# Binder variants against guanylate kinase

The target is guanylate kinase from Eubacteriales.

Target sequence: MTASPNKKGTLFVLSGPSGAGKGTLIQRVFELDNSFYYSVSATTREMREGEQDGVNYFFLTREKFEELINKNELLEYTEFCGNYYGTPTRMIDEKLNNGISVILEIETDGASQIKKKRPDCKSIFILPPSYEVLAHRLKKRNTETEEKIQRRLARAKEELLEAEKYDFKVINDELETAAQELLDILKNN

Starting minibinder sequence: MSAISELYAAFDRFAEENYADQDERDARAVRRQFLTLATYLAREGTDEEIRAAAEEIRRANREGGFEAVARFLVRMWIEVGKIDPEHPVAAFLR

The two are predicted to dock like this:
């Protein structure tokens, strides 16, 4: 008998401080192995010129979004500057049920919400090699005031303390080494 | 440099130049659009098509930054849906 189990995909929740190199790391991982689904979010903010519903976001009315909250059809949500943002469960579960693992890049608050609802998800925290490296990266790409840089550094220190709550930690020192480490986590789970 | 590596390099340059000025959620949405296009092209694209996409990202970045690249990626996602109705991106749009 050759029953081919439809093994469910794994939900990966990826976070880390600004300046840790998460975006470049994720992009390198996808260049190496493109079998993962990078999650899409929903929002109540107005769609801008050049955006497309279902592509940039699922653009919802506030009423519809609150309906999803009340029906518990979001993995996580937040409100920012008068608009909701969140991750609908339906799209994620569709991918997982089809055996496709999902990468959801998100802030630590959102990751905490997801871990409570989905304890079997795998959470990953991307770390810079040290605080000094993080500070340098933020200053180097800088079009912001020194005051804004210091606020971002203070937030990053708080996020590094949160890293202890995650299932996996990846130190992003050398891009190729970190990408292979992240890819190994994604493939072994 | 391979065509797919050139495509990723074009996007990496764009992100380095633009993401600090953007809401992180909007930046992630654009990354998703790029990763979807790049996945399609790696599987279904010719080297010529992949290099053309890389050049368009570079051109759009120079001419209009974040918004211009984001608009290009939306256009390409829709175009992919027209070309390959069974592709995962096309299914998402239906």
């Amino acid at each position: 008998m050759t029953a081919s189990p439809n093994k469910k995909g794994t939900l990966f929740v990826l976070s880390g401080p600004s300046g840790a190199g998460k975006g470049t790391l994720i992009q390198r991982v996808f260049e190496l192995d493109n079998s993962f689904y990078y999650s899409v979010s929903a929002t109540t903010r107005e769609m801008r010129e050049g955006e497309q519903d279902g592509v940039n976001y699922f653009f919802l009315t506030r009423e519809k979004f609150e309906e999803l909250i009340n029906k518990n059809e979001l993995l996580e949500y937040t409100e920012f500057c008068g608009n909701y943002y969140g991750t609908p469960t339906r799209m994620i579960d569709e991918k997982l049920n089809n055996g496709i693992s999902v990468i959801l890049e998100i802030e630590t608050d959102g990751a905490s919400q997801i871990k409570k609802k989905r304890p079997d998800c795998k959470s990953i925290f991307i770390l810079p090699p040290s605080y000094e490296v993080l500070a340098h990266r933020l200053k180097k790409r800088n079009t912001e005031t020194e005051e804004k840089i210091q606020r971002r550094l203070a937030r990053a220190k708080e996020e590094l303390l949160e890293a202890e709550k995650y299932d996996f930690k990846v130190i992003n020192d050398e891009l190729e080494t970190a990408a292979q480490e992240l890819l190994d986590i994604l493939k072994n789970n | 440099m391979s065509a797919i590596s050139e495509l990723y390099a074009a996007f990496d340059r764009f992100a380095e130049e633009n993401y600090a000025d953007q809401d992180e959620r909007d930046a992630r949405a654009v990354r998703r659009q790029f990763l979807t296009l790049a996945t399609y092209l790696a599987r279904e694209g010719t080297d010529e098509e992949i290099r053309a996409a890389a050049e368009e990202i570079r051109r759009a970045n120079r001419e209009g930054g974040f918004e211009a690249v984001a608009r290009f990626l939306v256009r390409m996602w829709i175009e992919v849906g027209k070309i390959d109705p069974e592709h995962p991106v096309a299914a998402f749009l239906r």

All structures and changes in binding here are computational predictions, not measurements.

## Trial 1: R28→K + V74→F

Binder R28 forms a salt bridge with target E107 and hydrogen-bonds to the backbone of target E105, while binder V74 grazes the target loop running through G50 and V55. What do lysine and phenylalanine do here?

The variant ranks far below the starting design. K28 still touches E105 but makes neither polar contact, perhaps because lysine lacks arginine's reach. F74 settles against target G50, E51 and Q52, and its bulk could also contribute.

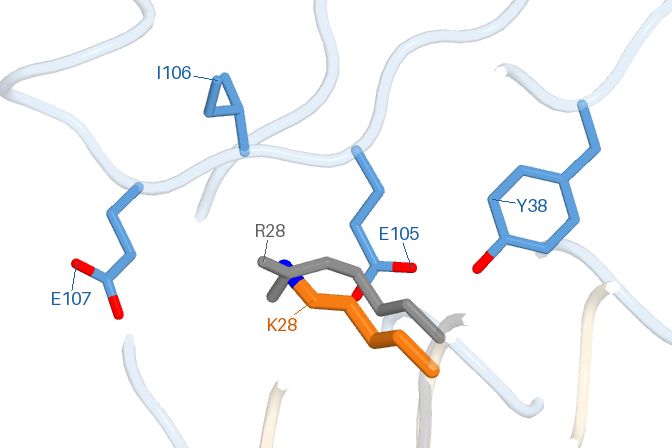
R28→K near target E105 and E107, with the old side chain gray, the new one orange and target residues blue. These views use one predicted model apiece and draw its polar contacts as dashes; the text follows the consensus of the predictions, so the two can differ.

## Trial 2: Q33→L + A70→M

Binder Q33 rests on target V55, and binder A70 has no lasting target contact. How does the design fare with larger hydrophobic surfaces at both positions?

It is predicted to bind much more tightly and becomes the best design so far. L33 keeps the V55 contact, M70 reaches target G50 and E51, and binder R71 now meets target E49. Leucine probably suits the nonpolar valine while methionine adds contact area, though their effects cannot be separated.

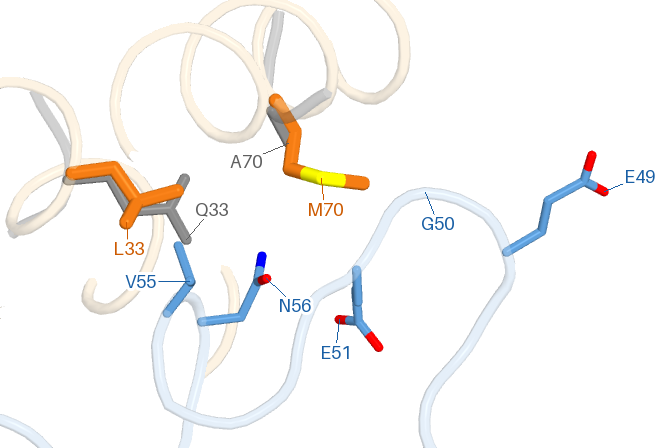
Q33→L + A70→M beside target G50, E51 and V55.

## Trial 3: Y8→N + F92→M

Binder Y8 lies across target Q27, F30 and E31, and binder F92 touches target M91. What follows when both rings are replaced?

The pair is predicted to be strongly deleterious. N8 hydrogen-bonds to E31 but gives up the broad packing, and M92 only brushes target Y37 and G54. Lost aromatic surface at either site is a likely cause.

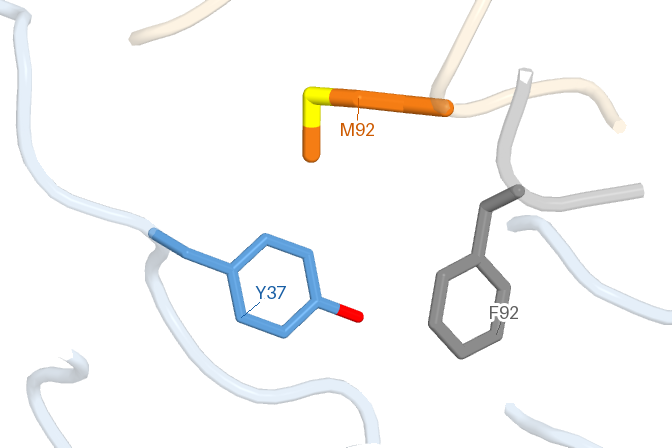
F92→M near target Y37, with the old binder overlaid on the new pose.

## Trial 4: R32→Y + T39→N

Binder R32 lies against target Y38 and V40 and hydrogen-bonds to the backbone of target V55. Binder T39 touches target N34. How do tyrosine and asparagine compare?

They rank far lower, and the binder cannot be placed reliably. A rigid ring may fit poorly at position 32, but there are no dependable contacts to show which replacement matters.

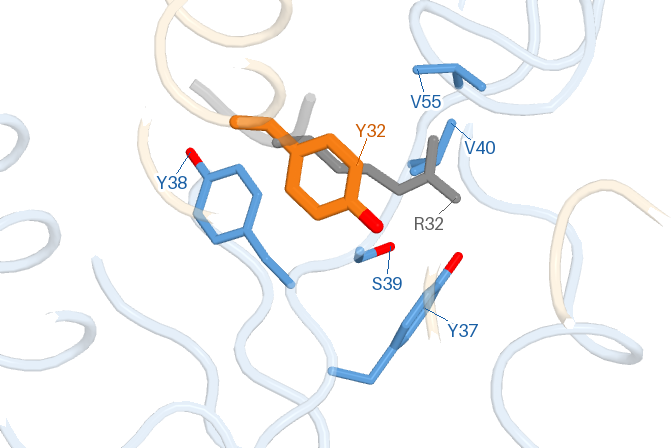
R32→Y beside target Y38, V40 and V55.

## Trial 5: M70→R + V74→A

Binder M70 contacts target G50 and E51, and binder V74 now sits against target V55. What comes of adding a charge at one and trimming the other?

Together they are expected to hurt. R70 hydrogen-bonds to the backbone of target E49 and G50, but A74 scarcely reaches the loop, and binder R71 loses G50. The new, probably water-exposed bonds may not repay the lost packing.

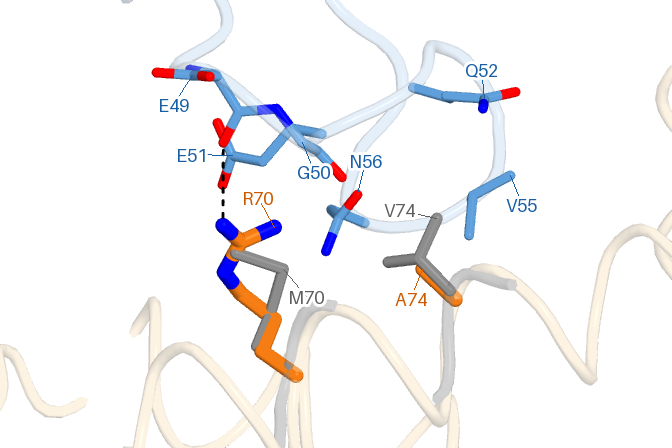
M70→R + V74→A along target E49, G50, E51 and V55.

## Trial 6: R32→G + W77→N

Binder R32 touches target Y38, V40 and the V55 backbone, while binder W77 leans on V55. What happens when both large side chains give way?

The variant ranks higher and becomes the best design so far. G32 and N77 make only faint contact, but binder L33 and V74 now meet target N56, and binder P88 meets target Y37. Although some other contacts disappear, less bulk may let the surfaces settle together more comfortably.

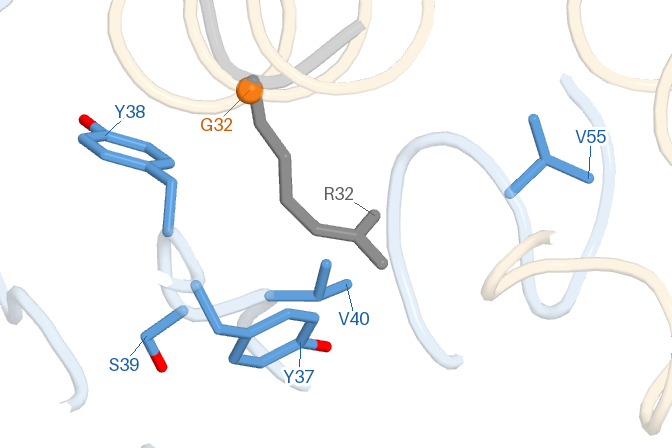
R32→G near target Y37, Y38, V40 and V55.

## Trial 7: D26→E + A27→V

Binder D26 forms salt bridges with target R45 and R48 and hydrogen-bonds to target Y57. Binder A27 has no regular partner on the target. Does enlarging both change the ranking?

The pair is predicted to be neutral and is not carried forward. E26 keeps R45 and Y57 but loses R48 and approaches the like charge of target E51, while V27 stays off the interface. Retaining an acid may preserve enough of the polar network.

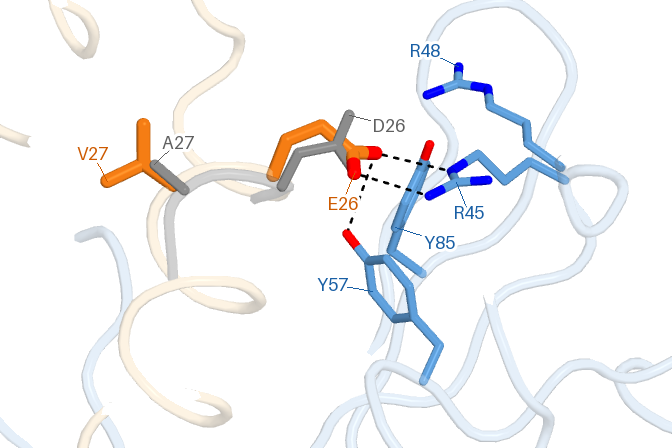
D26→E + A27→V with target R45, R48, Y57 and Y85.

## Trial 8: F11→V + R31→H

Binder F11 touches target Q27. Binder R31 lies against target G23, Q27 and Y38, hydrogen-bonds to Q27 and pairs with target E105. What is the effect of shorter side chains?

Predicted binding is much weaker, with no trustworthy arrangement of the complex. Histidine, short and mostly uncharged, probably cannot span arginine's partners, and valine may leave a gap beside Q27.

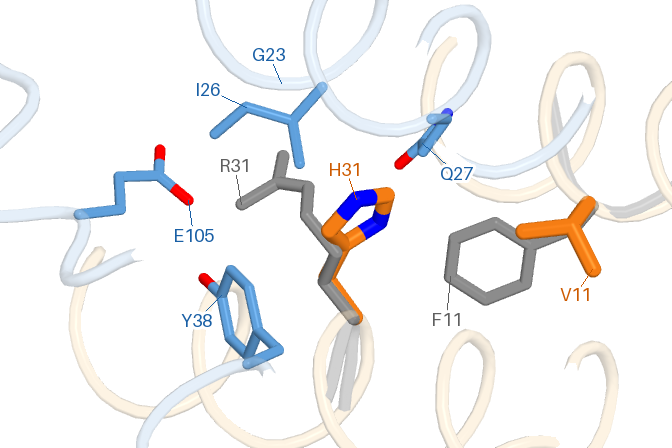
F11→V + R31→H near target Q27, Y38 and E105, with the variant overlaid on the earlier pose.

## Trial 9: Y8→N + D23→R

Binder Y8 covers target Q27, F30 and E31, whereas binder D23 only skims target Y85. Where does this combination rank?

It ranks far lower, and its position on the target is uncertain. A second poor result with Y8→N suggests that the ring matters, although the charge reversal at position 23 could also be responsible.

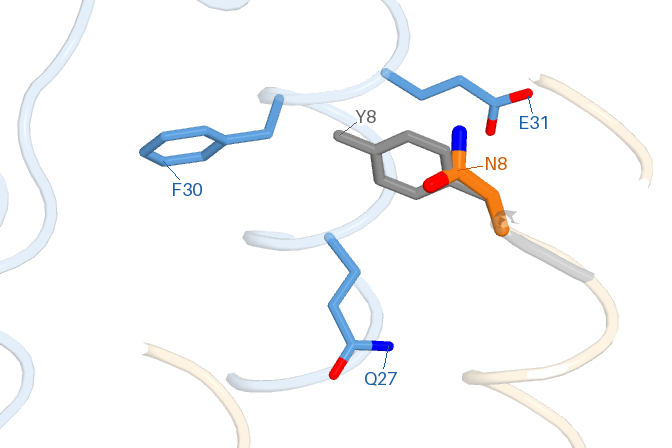
Y8→N beside target Q27, F30 and E31, with the variant overlaid on the earlier pose.

## Trial 10: A15→S + A42→Q

Binder A15 makes no consistent target contact, and binder A42 lightly touches target N34. What do polar side chains do at these edges?

The ranking is essentially unchanged, so the best design so far stands. S15 grazes target Q27, and Q42 hydrogen-bonds to N34. A bond at the rim may simply replace one to water.

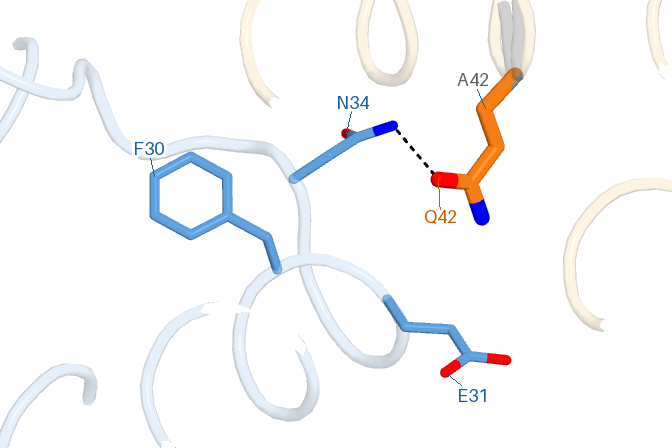
A42→Q near target F30, E31 and N34.

## Trial 11: G32→R + F92→L

Binder G32 just reaches target Y38, and binder F92 now nestles against target G54, F58 and M91. What happens when arginine returns alongside a leucine at 92?

The replacements are predicted to destabilize the complex. R32 regains target Y38, V40 and the V55 backbone, but L92 makes no lasting contact, and binder L33 and V74 lose target N56. The missing ring, the altered fit against the loop, or both could explain the drop.

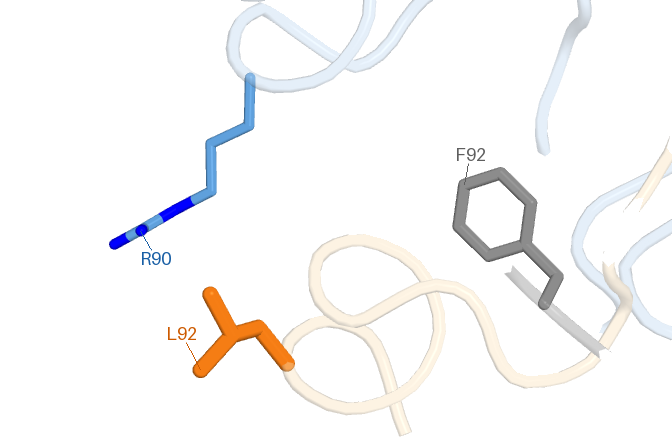
F92→L near target R90, with the old binder overlaid on the new pose.

## Trial 12: A29→W + L35→R

Binder A29 sits against target Y57, and binder L35 lies among target Q27, F30 and Y38. How does the interface respond to tryptophan and arginine?

These replacements are expected to hurt badly, and no clear binding geometry emerges. Tryptophan may crowd Y57, while arginine would put a charge into a largely aromatic patch.

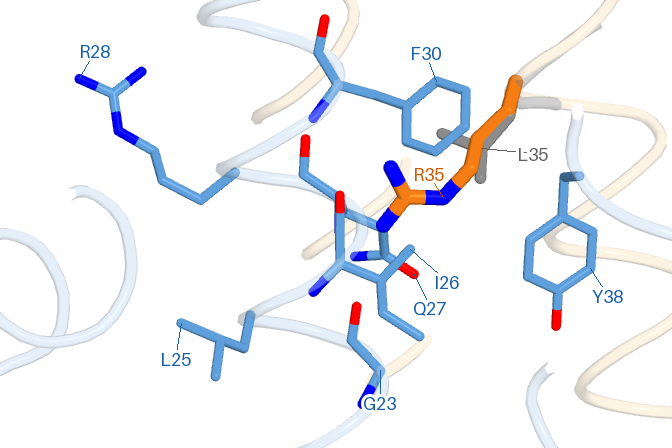
L35→R among target Q27, F30 and Y38, with the variant overlaid on the earlier pose.

## Trial 13: D26→M + V89→L

Binder D26 engages target R45, R48 and Y57, and binder V89 contacts target V55. What results from methionine and leucine here?

The variant is predicted to bind far more weakly. M26 rests against target R45 and Y85 without aspartate's salt bridges or hydrogen bonds, and L89 hardly meets V55. Removing the acid beside the arginines is a plausible cause, though it is not tested alone.

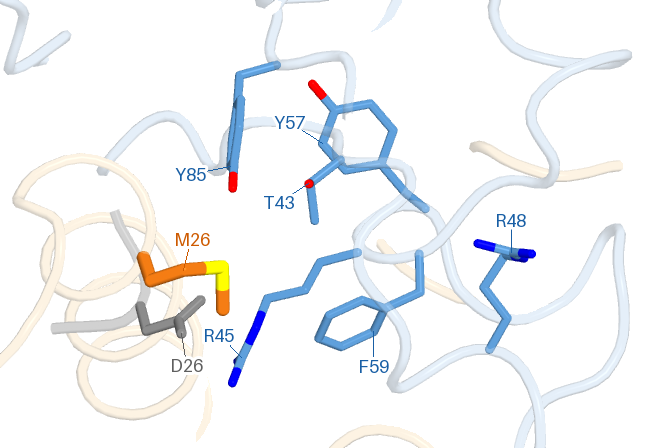
D26→M with target R45, R48, Y57 and Y85.

## Trial 14: R31→H + N77→Y

Binder R31 spans target G23, Q27, Y38 and E105, while binder N77 brushes target V55. How does a ring at each position fare?

The design ranks far below the best so far, and its placement is unresolved. R31→H is shared with trial 8, which points toward a need for arginine's length and charge without clearing either accompanying replacement.

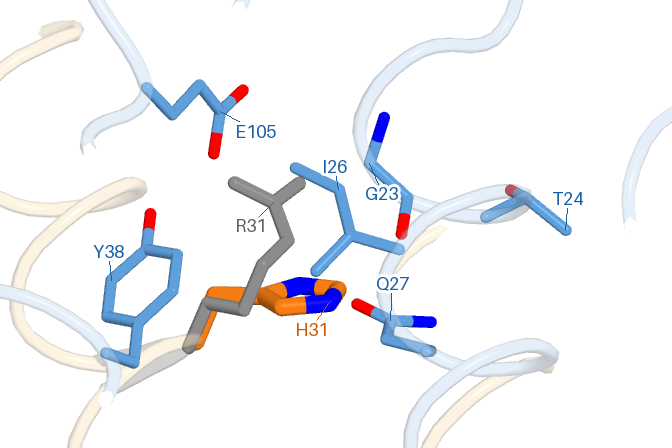
R31→H near target G23, Q27, Y38 and E105, with the variant overlaid on the earlier pose.

## Trial 15: D26→E + M76→E

Binder D26 bonds with target R45, R48 and Y57, and binder M76 has no steady role at the interface. What does glutamate do at both?

The combination is predicted to be strongly deleterious. The binder shifts: E26 contacts target R45 and Y85, binder R25 and A29 lose Y57, and binder L33 loses target V55. Since D26→E is tolerated in trial 7, suspicion falls on M76→E, which may disturb the binder's own packing.

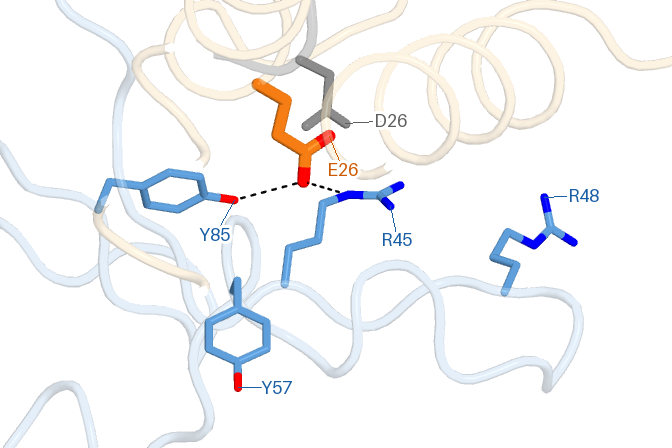
D26→E beside target R45, R48, Y57 and Y85.

## Trial 16: R43→L + V89→I

Binder R43 hydrogen-bonds to the side chain and backbone of target N34, and binder V89 rests on target V55. How do leucine and isoleucine rank?

They rank far lower, leaving no reliable picture of the complex. Leucine's side chain cannot supply those hydrogen bonds, although extra bulk at 89 may also matter.

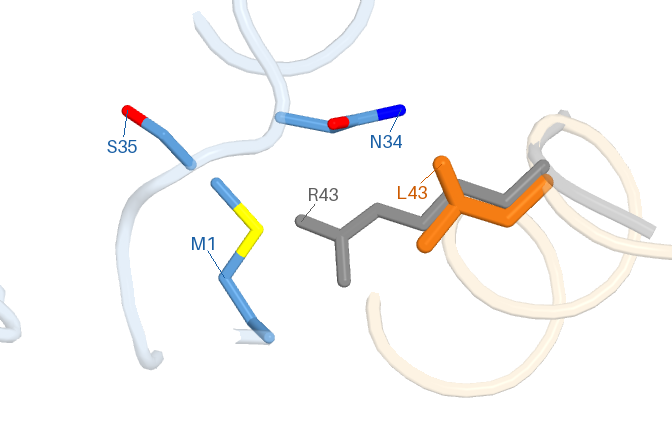
R43→L near target N34 and S35, with the variant overlaid on the earlier pose.

## Trial 17: F11→R + R43→M

Binder F11 meets target Q27, and binder R43 bonds to target N34. What follows from adding a charge at 11 and removing one at 43?

Much weaker binding is predicted, and the binder's orientation is unclear. Methionine would give up the N34 bonds, while arginine may disrupt the nonpolar packing that F11 provides.

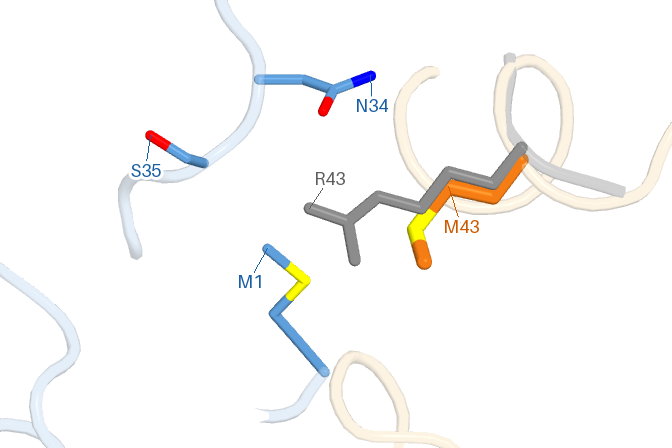
R43→M near target N34 and S35, with the variant overlaid on the earlier pose.

## Trial 18: R28→H + R43→Y

Binder R28 lies against target E105 and hydrogen-bonds to its backbone, while binder R43 holds target N34. What happens when rings replace both arginines?

The pair is predicted to destabilize the complex severely, and the new contacts cannot be established. Both arginines donate hydrogen bonds to target backbone, a geometry that stiffer side chains may be unable to match.

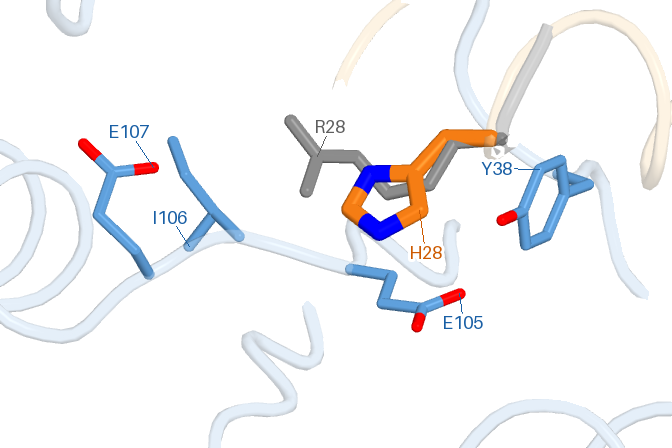
R28→H beside target Y38, E105 and E107.

## What the target wants from a binder

The best design overall comes from trial 6. It carries R32→G + Q33→L + A70→M + W77→N, ranks far above the start and has a confidently predicted interface.

Final sequence: MSAISELYAAFDRFAEENYADQDERDARAVRGLFLTLATYLAREGTDEEIRAAAEEIRRANREGGFEAVMRFLVRMNIEVGKIDPEHPVAAFLR

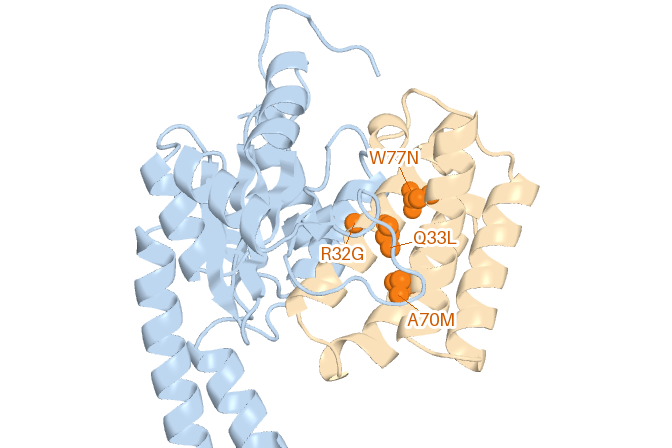
The final complex, with the target pale blue, the binder pale orange and side chains that differ from the start as orange spheres.

Because replacements come in pairs, preferences at single positions are inferences. The predictions favor a second binder helix that carries most of the polar contacts: an acid at 26 facing target R45 and R48, arginines at 28 and 31 reaching target E105, and an arginine at 43 bonding to target N34.

They also favor close-fitting nonpolar and aromatic side chains. Binder Y8, F11 and L35 cover the target helix around Q27 and F30, the small binder A29 accommodates target Y57, and binder F92 meets target F58 and M91. Binder L33, M70, V74 and V89 line the target loop from E51 to N56, and the design ranks best with smaller residues at 32 and 77.

The predictions disfavor shortening the arginines at 28, 31 and 43, removing the acid at 26, giving up the rings at 8, 11 and 92, and putting charge at hydrophobic positions such as 35 and 76. An extra hydrogen bond at the rim brings no evident predicted gain.